# Nanobody changes against a Paracholeplasma GDSL-family lipolytic protein

The target was a G-D-S-L family lipolytic protein from Paracholeplasma, possibly a single domain of it.

Target sequence: MKIVCQGDSITDCNRFHTDQPLGDGYVYLLQQERKNDTIINRGISGNRIPELFERWQKDTIEEKPDLLFILVGINEIWHKYKHNKPMTTKEYQANYERLIIETKKDLPNVKICLLEPFVFPIGHYEPQWMPDLLEEQKNVYELSFKYHTGFIPLQKIFDEALIHHTMVELLPDGVHPSLEGHKVIKEAIVEYLTLINFETPLK

Starting nanobody, numbered sequentially along the chain: QVQLQESGGGLVQPGGSLRLSCAASGSISLIIAMGWYRQPPGKQREWVATITYLDRKVYADSVKGRFAISRDNAKNTVYLQMNDLKPEDTAVYYCNADLGVVESWGQGTQVTVSS

Co-folded model of the target and the binder:
């Protein structure tokens, strides 16, 4: 099976700076767990959905994945408040919806799973992000329902991981996972794959 | 996989109250909604109430104002408080967990509203 992981810095995770094309985060860890699948990292640091659109044909469609994971949304918020690049949560939803529609048009058999954007209220986090984040999280969940995609509730999963970890141990700057935070993402994906019986093709 | 165990069913007089419980175990981190369905005698299973992981609560028209769904995250348990019970509420009540592309069901608990 061929799996593409798309997104931003959380997915990129040093894939351009190492001799490891998977990076050193959850995409790399997923390939270690799924030795019979081809895992492809297409994250690019700083990306929002418009930047995904600019490269979508080459980096996603031409790969012809069987399964596509998408994790995107924190940069729409971060760039809005830090870099004065405004984008409403309504525009985010519309951009995401269009991305899903065009992906299904070009790859009618692809399975898509949407990963919930997440944050901890430490480090880079600012309280003004919270309304936008909650609306983005709601938008992604509703899109997964509307288009019959998978959905992994990463914010819920990270909150539950606090039973055994601190916020700093998982997201040292509130946004970017540590190795332990990347293990949380990888384990959620592996559990999802088991749940949907996404197996290596039978002989 | 997710396992669901219902409890709290029983026999009650019209106008009475019951509280159903549904404890979830297993792959509970992936649950995005939990809810209650019921199957009255000789009828199709029908939806009753849902609570999402975002704490949004939705009810069937037949139970609005009488039933209340709630969740205790520390116990991974969802509750259905049923008040002002009527004979037409008699059914096997099933807990449901929605994980997106798949769902899980409990075995059911009998609620009987009779004099």
């Amino acid at each position: 099976m061929k799996i593409v992981c798309q997104g931003d810095s959380i997915t990129d995770c040093n894939r351009f700076h190492t001799d490891q094309p998977l990076g050193d985060g959850y995409v790399y860890l997923l390939q270690q767990e799924r030795k019979n699948d081809t895992i492809i990292n297409r994250g690019i640091s700083g990306n929002r959905i418009p930047e995904l659109f600019e490269r979508w044909q080459k980096d996603t469609i031409e790969e012809k994945p069987d399964l596509l994971f998408i994790l995107v949304g924190i940069n729409e918020i971060w760039h809005k408040y830090k870099h004065n690049k405004p984008m409403t949560t309504k525009e985010y939803q519309a951009n995401y919806e269009r991305l899903i529609i065009e992906t299904k048009k070009d790859l009618p058999n692809v399975k898509i799973c949407l990963l919930e954007p997440f944050v901890f209220p430490i480090g880079h986090y600012e309280p003004q992000w919270m309304p936008d984040l909650l609306e983005e999280q709601k938008n992604v969940y509703e899109l997964s329902f509307k288009y019959h995609t998978g959905f992994i509730p990463l914010q819920k999963i990270f909150d539950e991981a606090l039973i055994h970890h601190t916020m700093v141990e998982l997201l040292p700057d509130g946004v970017h996972p540590s190795l332990e935070g990347h293990k949380v993402i990888k384990e959620a994906i592996v559990e999802y794959l088991t749940l949907i019986n996404f197996e290596t093709p039978l002989k | 996989q997710v396992q669901l165990q219902e409890s709290g069913g029983g026999l009650v007089q019209p106008g009475g109250s019951l509280r159903l419980s549904c404890a979830a175990s297993g792959s509970i981190s992936l649950i995005i909604a939990m809810g209650w369905y019921r199957q009255p005698p000789g009828k199709q299973r029908e939806w009753v109430a849902t609570i999402t992981y975002l704490d949004r609560k939705v009810y069937a028209d037949s139970v609005k104002g009488r039933f209340a769904i709630s969740r205790d995250n520390a116990k991974n348990t969802v509750y259905l408080q049923m008040n002002d019970l009527k004979p037409e509420d008699t059914a096997v009540y099933y807990c449901n967990a929605d994980l997106g592309v798949v769902e899980s069901w409990g075995q059911g608990t009998q609620v009987t509203v009779s004099s």

All structures and outcomes here came from computational predictions, and no affinity was measured.

## CDR1 and CDR3 contacts

With p.Ile28Tyr and p.Ile31Asp, the nanobody was likely a far poorer binder than the template (the best design so far, here the starting one). Binder Ile28 had hydrogen-bonded through its backbone to target Lys156, which Ile31 only grazed. The mutant could not be placed reliably on the target. A bulky ring or a new charge may have disturbed the loop, but the effects could not be separated.

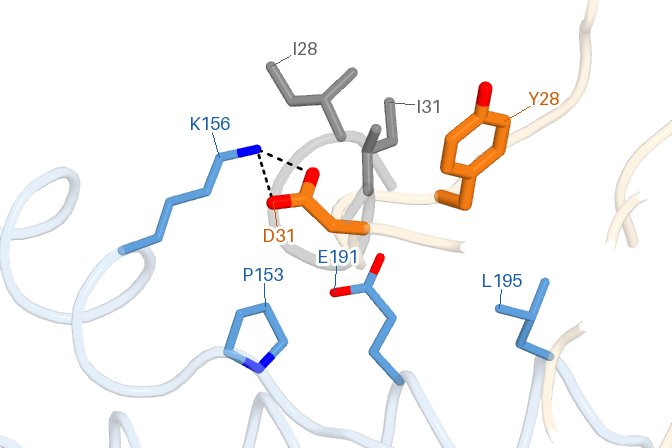
The binder's p.Ile28Tyr and p.Ile31Asp changes near target Pro153, Lys156, Glu191 and Leu195, with old side chains in gray, new ones in orange and target residues in blue. These views use one predicted model apiece and draw its polar contacts as dashes; the description keeps to bonds found in a majority of the models.

Predicted affinity following p.Leu30Glu and p.Ile32Val turned out much lower. Binder Leu30 had rested against target Glu191 and Tyr192, and Ile32 against Tyr141, Phe151 and Pro153. No dependable binding mode remained. Glutamate would bring a negative charge beside Glu191, while valine would cover less of the hydrophobic patch, so either could have contributed.

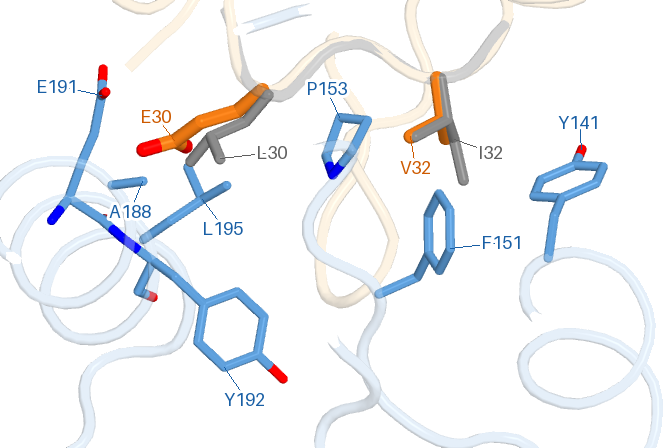
The p.Leu30Glu and p.Ile32Val mutant laid onto the template's pose, with target Tyr141, Phe151, Pro153, Glu191 and Tyr192.

With p.Leu30Val alone, the binder was expected to underperform the template by a wide margin. Leucine's fit against target Glu191 and Tyr192 gave way to an uncertain placement. Hydrophobicity was apparently not enough: valine is shorter and branches next to the backbone, so it probably could not fill the same space.

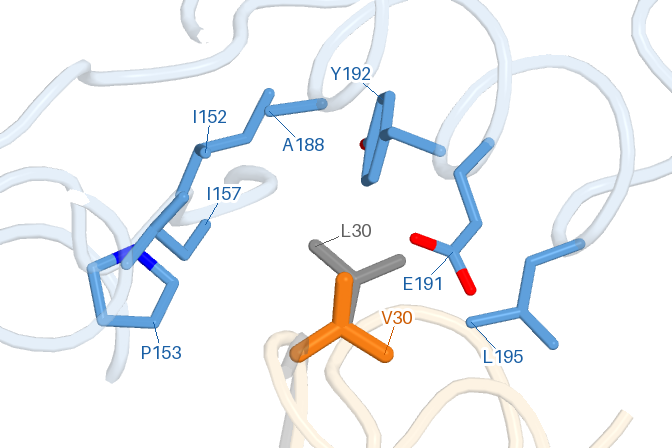
The p.Leu30Val mutant laid onto the template's pose, with target Ile152, Ala188, Glu191, Tyr192 and Leu195.

In CDR3, p.Val101Leu weakened predicted binding. Binder Val101 had nestled against target Tyr192 and Ile196, whereas the leucine mutant had no trustworthy pose. The extra length may have crowded a spot that suited a compact side chain.

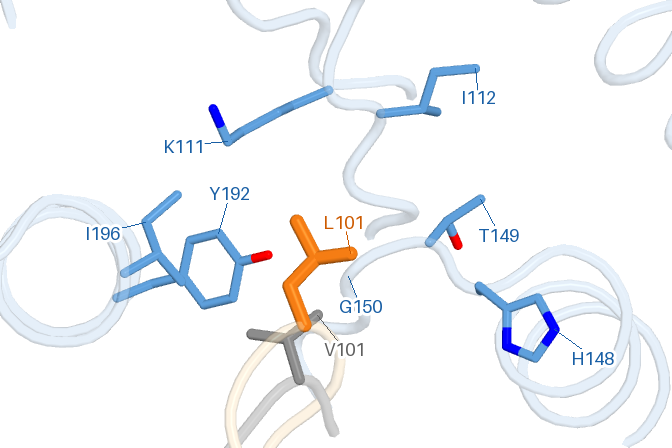
The p.Val101Leu change with target Thr149, Gly150, Tyr192 and Ile196.

The p.Leu30Gln mutant's engagement with the target likely faded sharply. The contacts of binder Leu30 with target Glu191 and Tyr192 could no longer be established, as the whole arrangement became uncertain. Glutamine has the reach that valine lacks, but its amide is costly to bury without hydrogen-bond partners. This suggested that the position needed both size and nonpolar character.

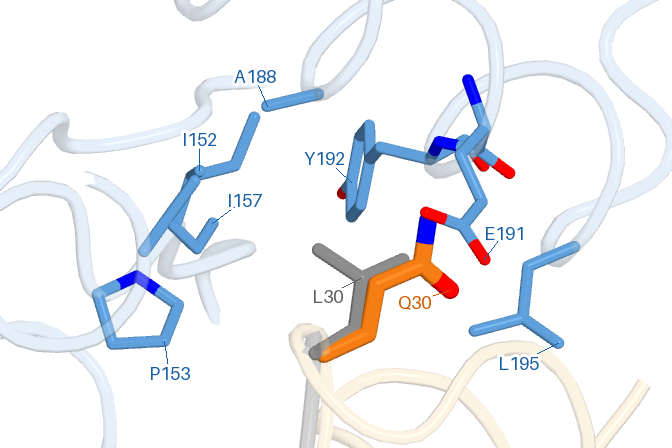
The p.Leu30Gln mutant laid onto the template's pose, with target Ile152, Ala188, Glu191, Tyr192 and Leu195.

## The Tyr141, Phe151 and Pro153 surface

With p.Ile32Leu, the nanobody was likely a better binder than the template, and this mutant took over that role. Binder Leu32 met the same target residues as isoleucine had: Tyr141, Phe151 and Pro153. The contacts alone therefore did not explain the gain. Moving the branch one carbon outward may have let an equally large side chain sit more comfortably against the rings.

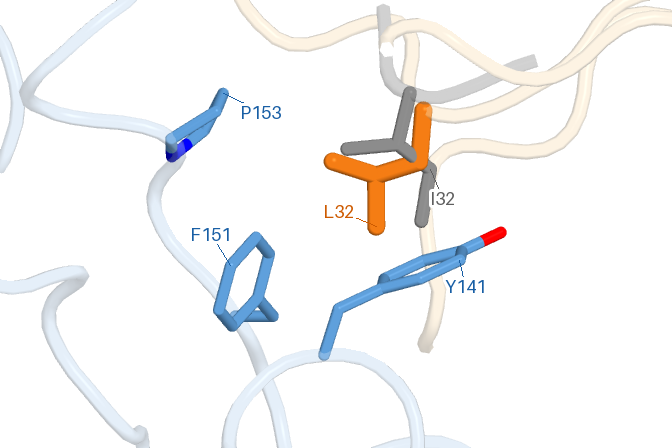
The p.Ile32Leu change with target Tyr141, Phe151 and Pro153.

Modelled affinity after p.Ser27Leu and p.Leu32Tyr came out far lower. Binder Ser27 had lain against target Glu191 and hydrogen-bonded to it, while Leu32 covered Tyr141, Phe151 and Pro153. The mutant found no convincing placement. Leucine at 27 lacks serine's hydroxyl, and tyrosine at 32 may have been too large, but neither was tested alone.

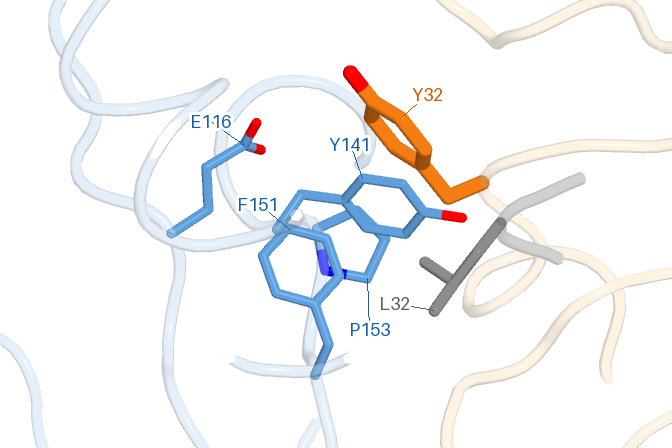
The p.Leu32Tyr change with target Glu116, Tyr141, Phe151 and Pro153.

Carrying p.Tyr53Asp, the binder was predicted to fall well short of the template. In CDR2, Tyr53 had hydrogen-bonded to target Glu116 and pressed against Glu116, Tyr141, Phe151, Pro153 and Lys156. With aspartate, the docking was unresolved. A short carboxylate could hardly replace that broad ring surface, and it might also have repelled Glu116.

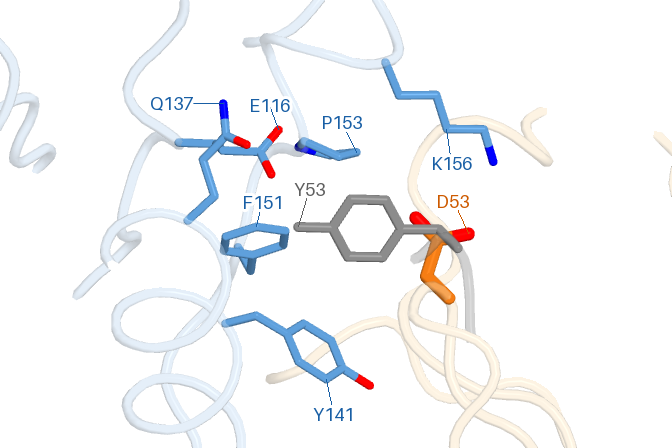
The p.Tyr53Asp change with target Glu116, Tyr141, Phe151, Pro153 and Lys156.

The p.Tyr53Lys change greatly weakened computed binding. Lysine could in principle have paired with target Glu116, yet no reliable complex emerged to replace tyrosine's hydrogen bond and packing. Since both charges fared badly, the likelier requirement was a flat ring against target Tyr141, Phe151 and Pro153, perhaps helped by a hydroxyl for Glu116.

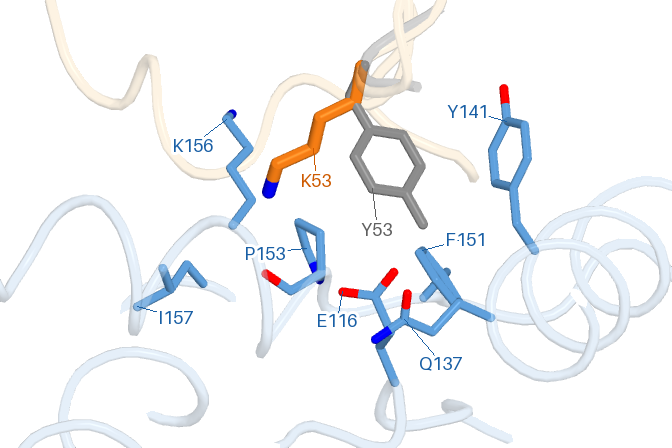
The p.Tyr53Lys mutant laid onto the template's pose, with target Glu116, Tyr141, Phe151, Pro153 and Lys156.

## The helices facing CDR1 and CDR2

On the Leu32 template, the p.Leu30Gln mutant's engagement likely dropped steeply. Binder Leu30 now reached target Leu195 as well as Glu191 and Tyr192, and glutamine again left the pose in doubt. The improvement at position 32 apparently could not offset a polar group in this largely nonpolar contact.

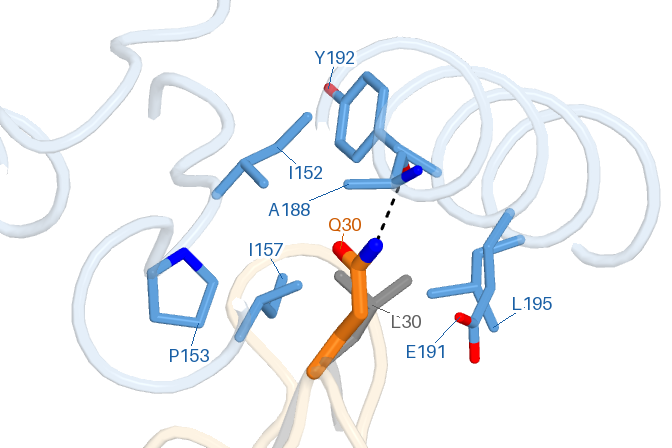
The p.Leu30Gln change with target Ile152, Ala188, Glu191, Tyr192 and Leu195.

With p.Leu54Phe, the nanobody was likely on par with the template, which was retained. Binder Leu54 had leaned on target Lys138, whereas phenylalanine lay against Tyr141. Meanwhile, binder Thr52 lost the contact with Tyr141 that it had in this template. It looked like an even trade, suggesting room for more than one hydrophobic shape here.

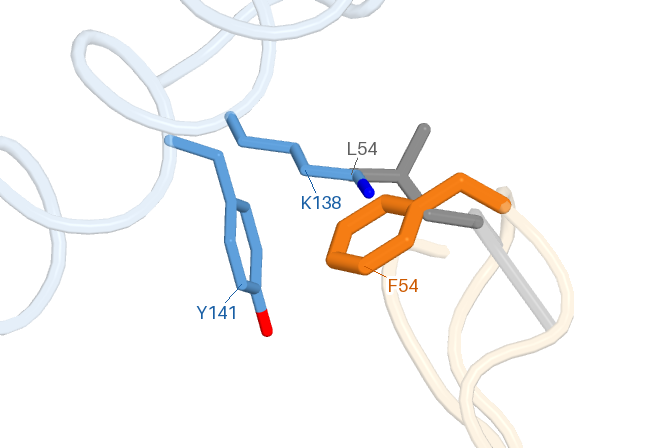
The p.Leu54Phe change with target Lys138 and Tyr141.

Predicted affinity following p.Ser27Tyr and p.Leu30Val was much lower. The changes replaced binder Ser27, the hydrogen-bond partner of target Glu191, and shortened the side chain touching Glu191, Tyr192 and Leu195. The resulting binding mode was unclear. Valine at 30 had already been very damaging alone, so this mutant said little about tyrosine at 27.

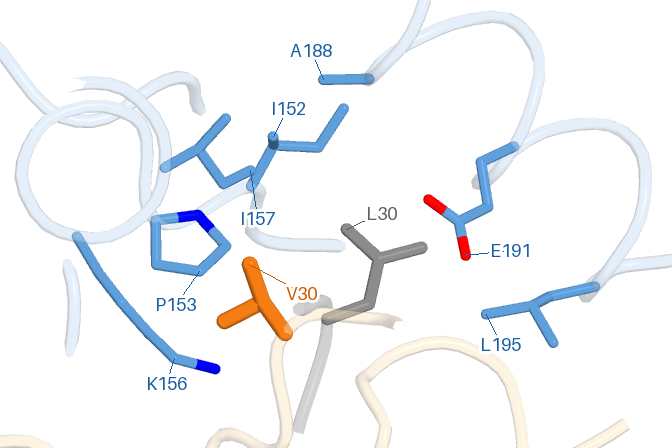
The p.Leu30Val change, with the mutant laid onto the template's pose, near target Ala188, Glu191 and Leu195.

With p.Arg56Val included, the binder was expected to outbind the template, and the change was carried forward. Binder Arg56 had formed a salt bridge with target Glu142. Valine made no lasting target contact, and binder Thr52 also came away from Tyr141, so the contacts did not account for the gain. An exposed salt bridge can be worth little after the costs of shedding water and immobilizing a long side chain, and valine may have suited the loop better.

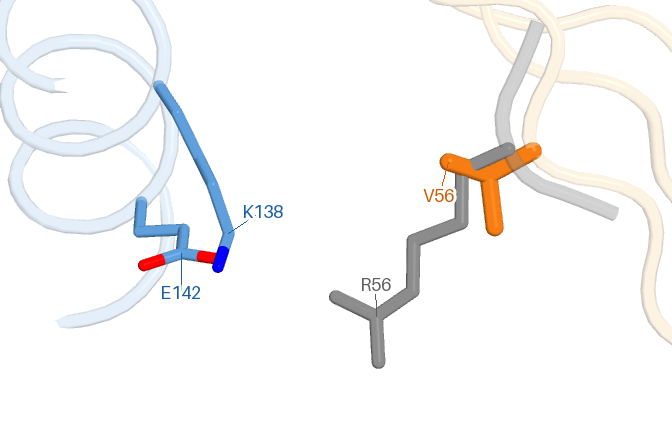
The p.Arg56Val change with target Lys138 and Glu142.

## The flanks of CDR1 and CDR2

The p.Gly26Tyr change markedly weakened predicted binding. Binder Gly26 had made no persistent target contact, while tyrosine settled against target Thr194 and Leu195, and the nanobody shifted. Binder Val2 gained contact with Leu195, and Leu30 with Ile152 and Pro153. However, binder Ser27 lost its hydrogen bond and packing with target Glu191, and Ile28 lost its backbone hydrogen bond to Lys156. The added packing seemingly could not repay the loss of those polar anchors.

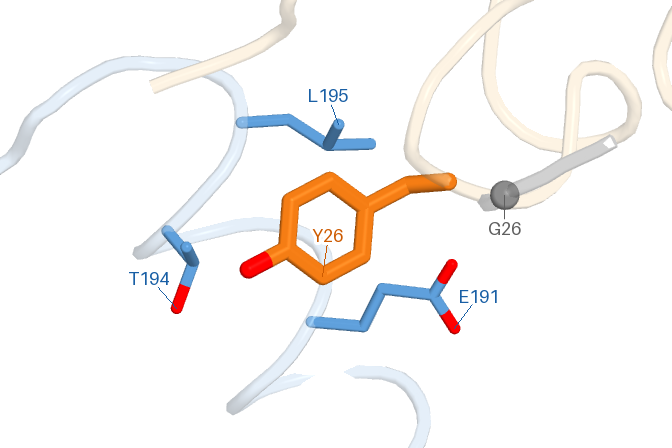
The p.Gly26Tyr change with target Glu191, Thr194 and Leu195.

With p.Ile28Val and p.Val58Asp, engagement with the target likely intensified, and this mutant became the template. Binder Val28 kept the backbone hydrogen bond to target Lys156, an interaction that needs no particular side chain. Position 58 had no steady target contact as either valine or aspartate. The contacts left the gain unexplained, and neither change could be credited alone.

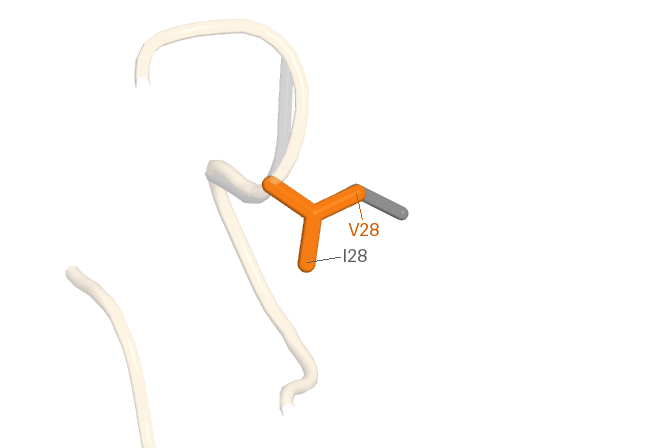
The p.Ile28Val change, with no target residue close enough to be drawn.

With p.Leu54Pro, the nanobody was likely a much poorer binder than the template. By then, binder Leu54 only brushed target Lys138 and Tyr141, and proline had no stable contact at all. Binder Tyr53 gained contact with target Gln155, and Val102 with Leu195. But Tyr53 lost its hydrogen bond and packing with Glu116, and binder Ser29 lost its hydrogen bond to Glu160. Since phenylalanine had been tolerated, proline's constrained backbone was the probable cause, displacing the neighboring Tyr53.

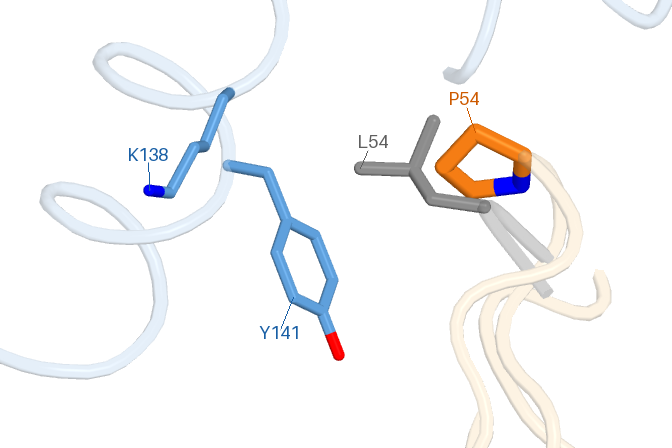
The p.Leu54Pro change with target Lys138 and Tyr141.

## The whole interface

The best design carried p.Ile28Val, p.Ile32Leu, p.Arg56Val and p.Val58Asp. It was predicted to bind far better than the starting nanobody, with a confidently modelled interface.

Final sequence: QVQLQESGGGLVQPGGSLRLSCAASGSVSLILAMGWYRQPPGKQREWVATITYLDVKDYADSVKGRFAISRDNAKNTVYLQMNDLKPEDTAVYYCNADLGVVESWGQGTQVTVSS

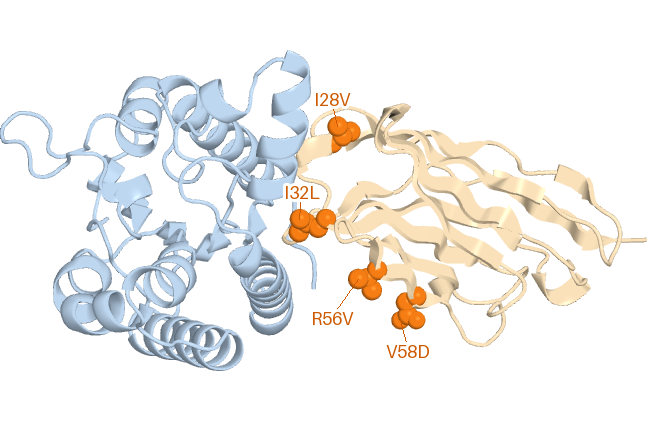
The final complex, with the target in pale blue, the binder in pale orange and the side chains that differ from the start as orange spheres.

The predictions favored closely fitted hydrophobic side chains at the center. Binder position 30 wanted leucine against target Glu191, Tyr192 and Leu195, rather than something shorter or polar. Position 32 preferred leucine to isoleucine against Tyr141, Phe151 and Pro153. Tyr53 shared that patch and hydrogen-bonded to Glu116, and neither aspartate nor lysine could stand in for it. In CDR3, compact Val101 was favored over leucine against Tyr192 and Ile196, while Leu99, never varied, lay against Leu195.

Around this core, the best model relied on polar contacts from CDR1. Binder Ser27 bonded to target Glu191, Ser29 to Glu160, and the backbones of Val28, Ser29 and Ile31 to Lys156. CDR2 was more forgiving beyond Tyr53: position 54 accepted leucine or phenylalanine, and valine at 56 was favored over the salt-bridging arginine.

Overall, the predictions favored preserving this hydrogen-bond network and refining the fit with modest changes. They argued against polar residues at 30, charges at 53, a bulky ring at 26 and proline at 54.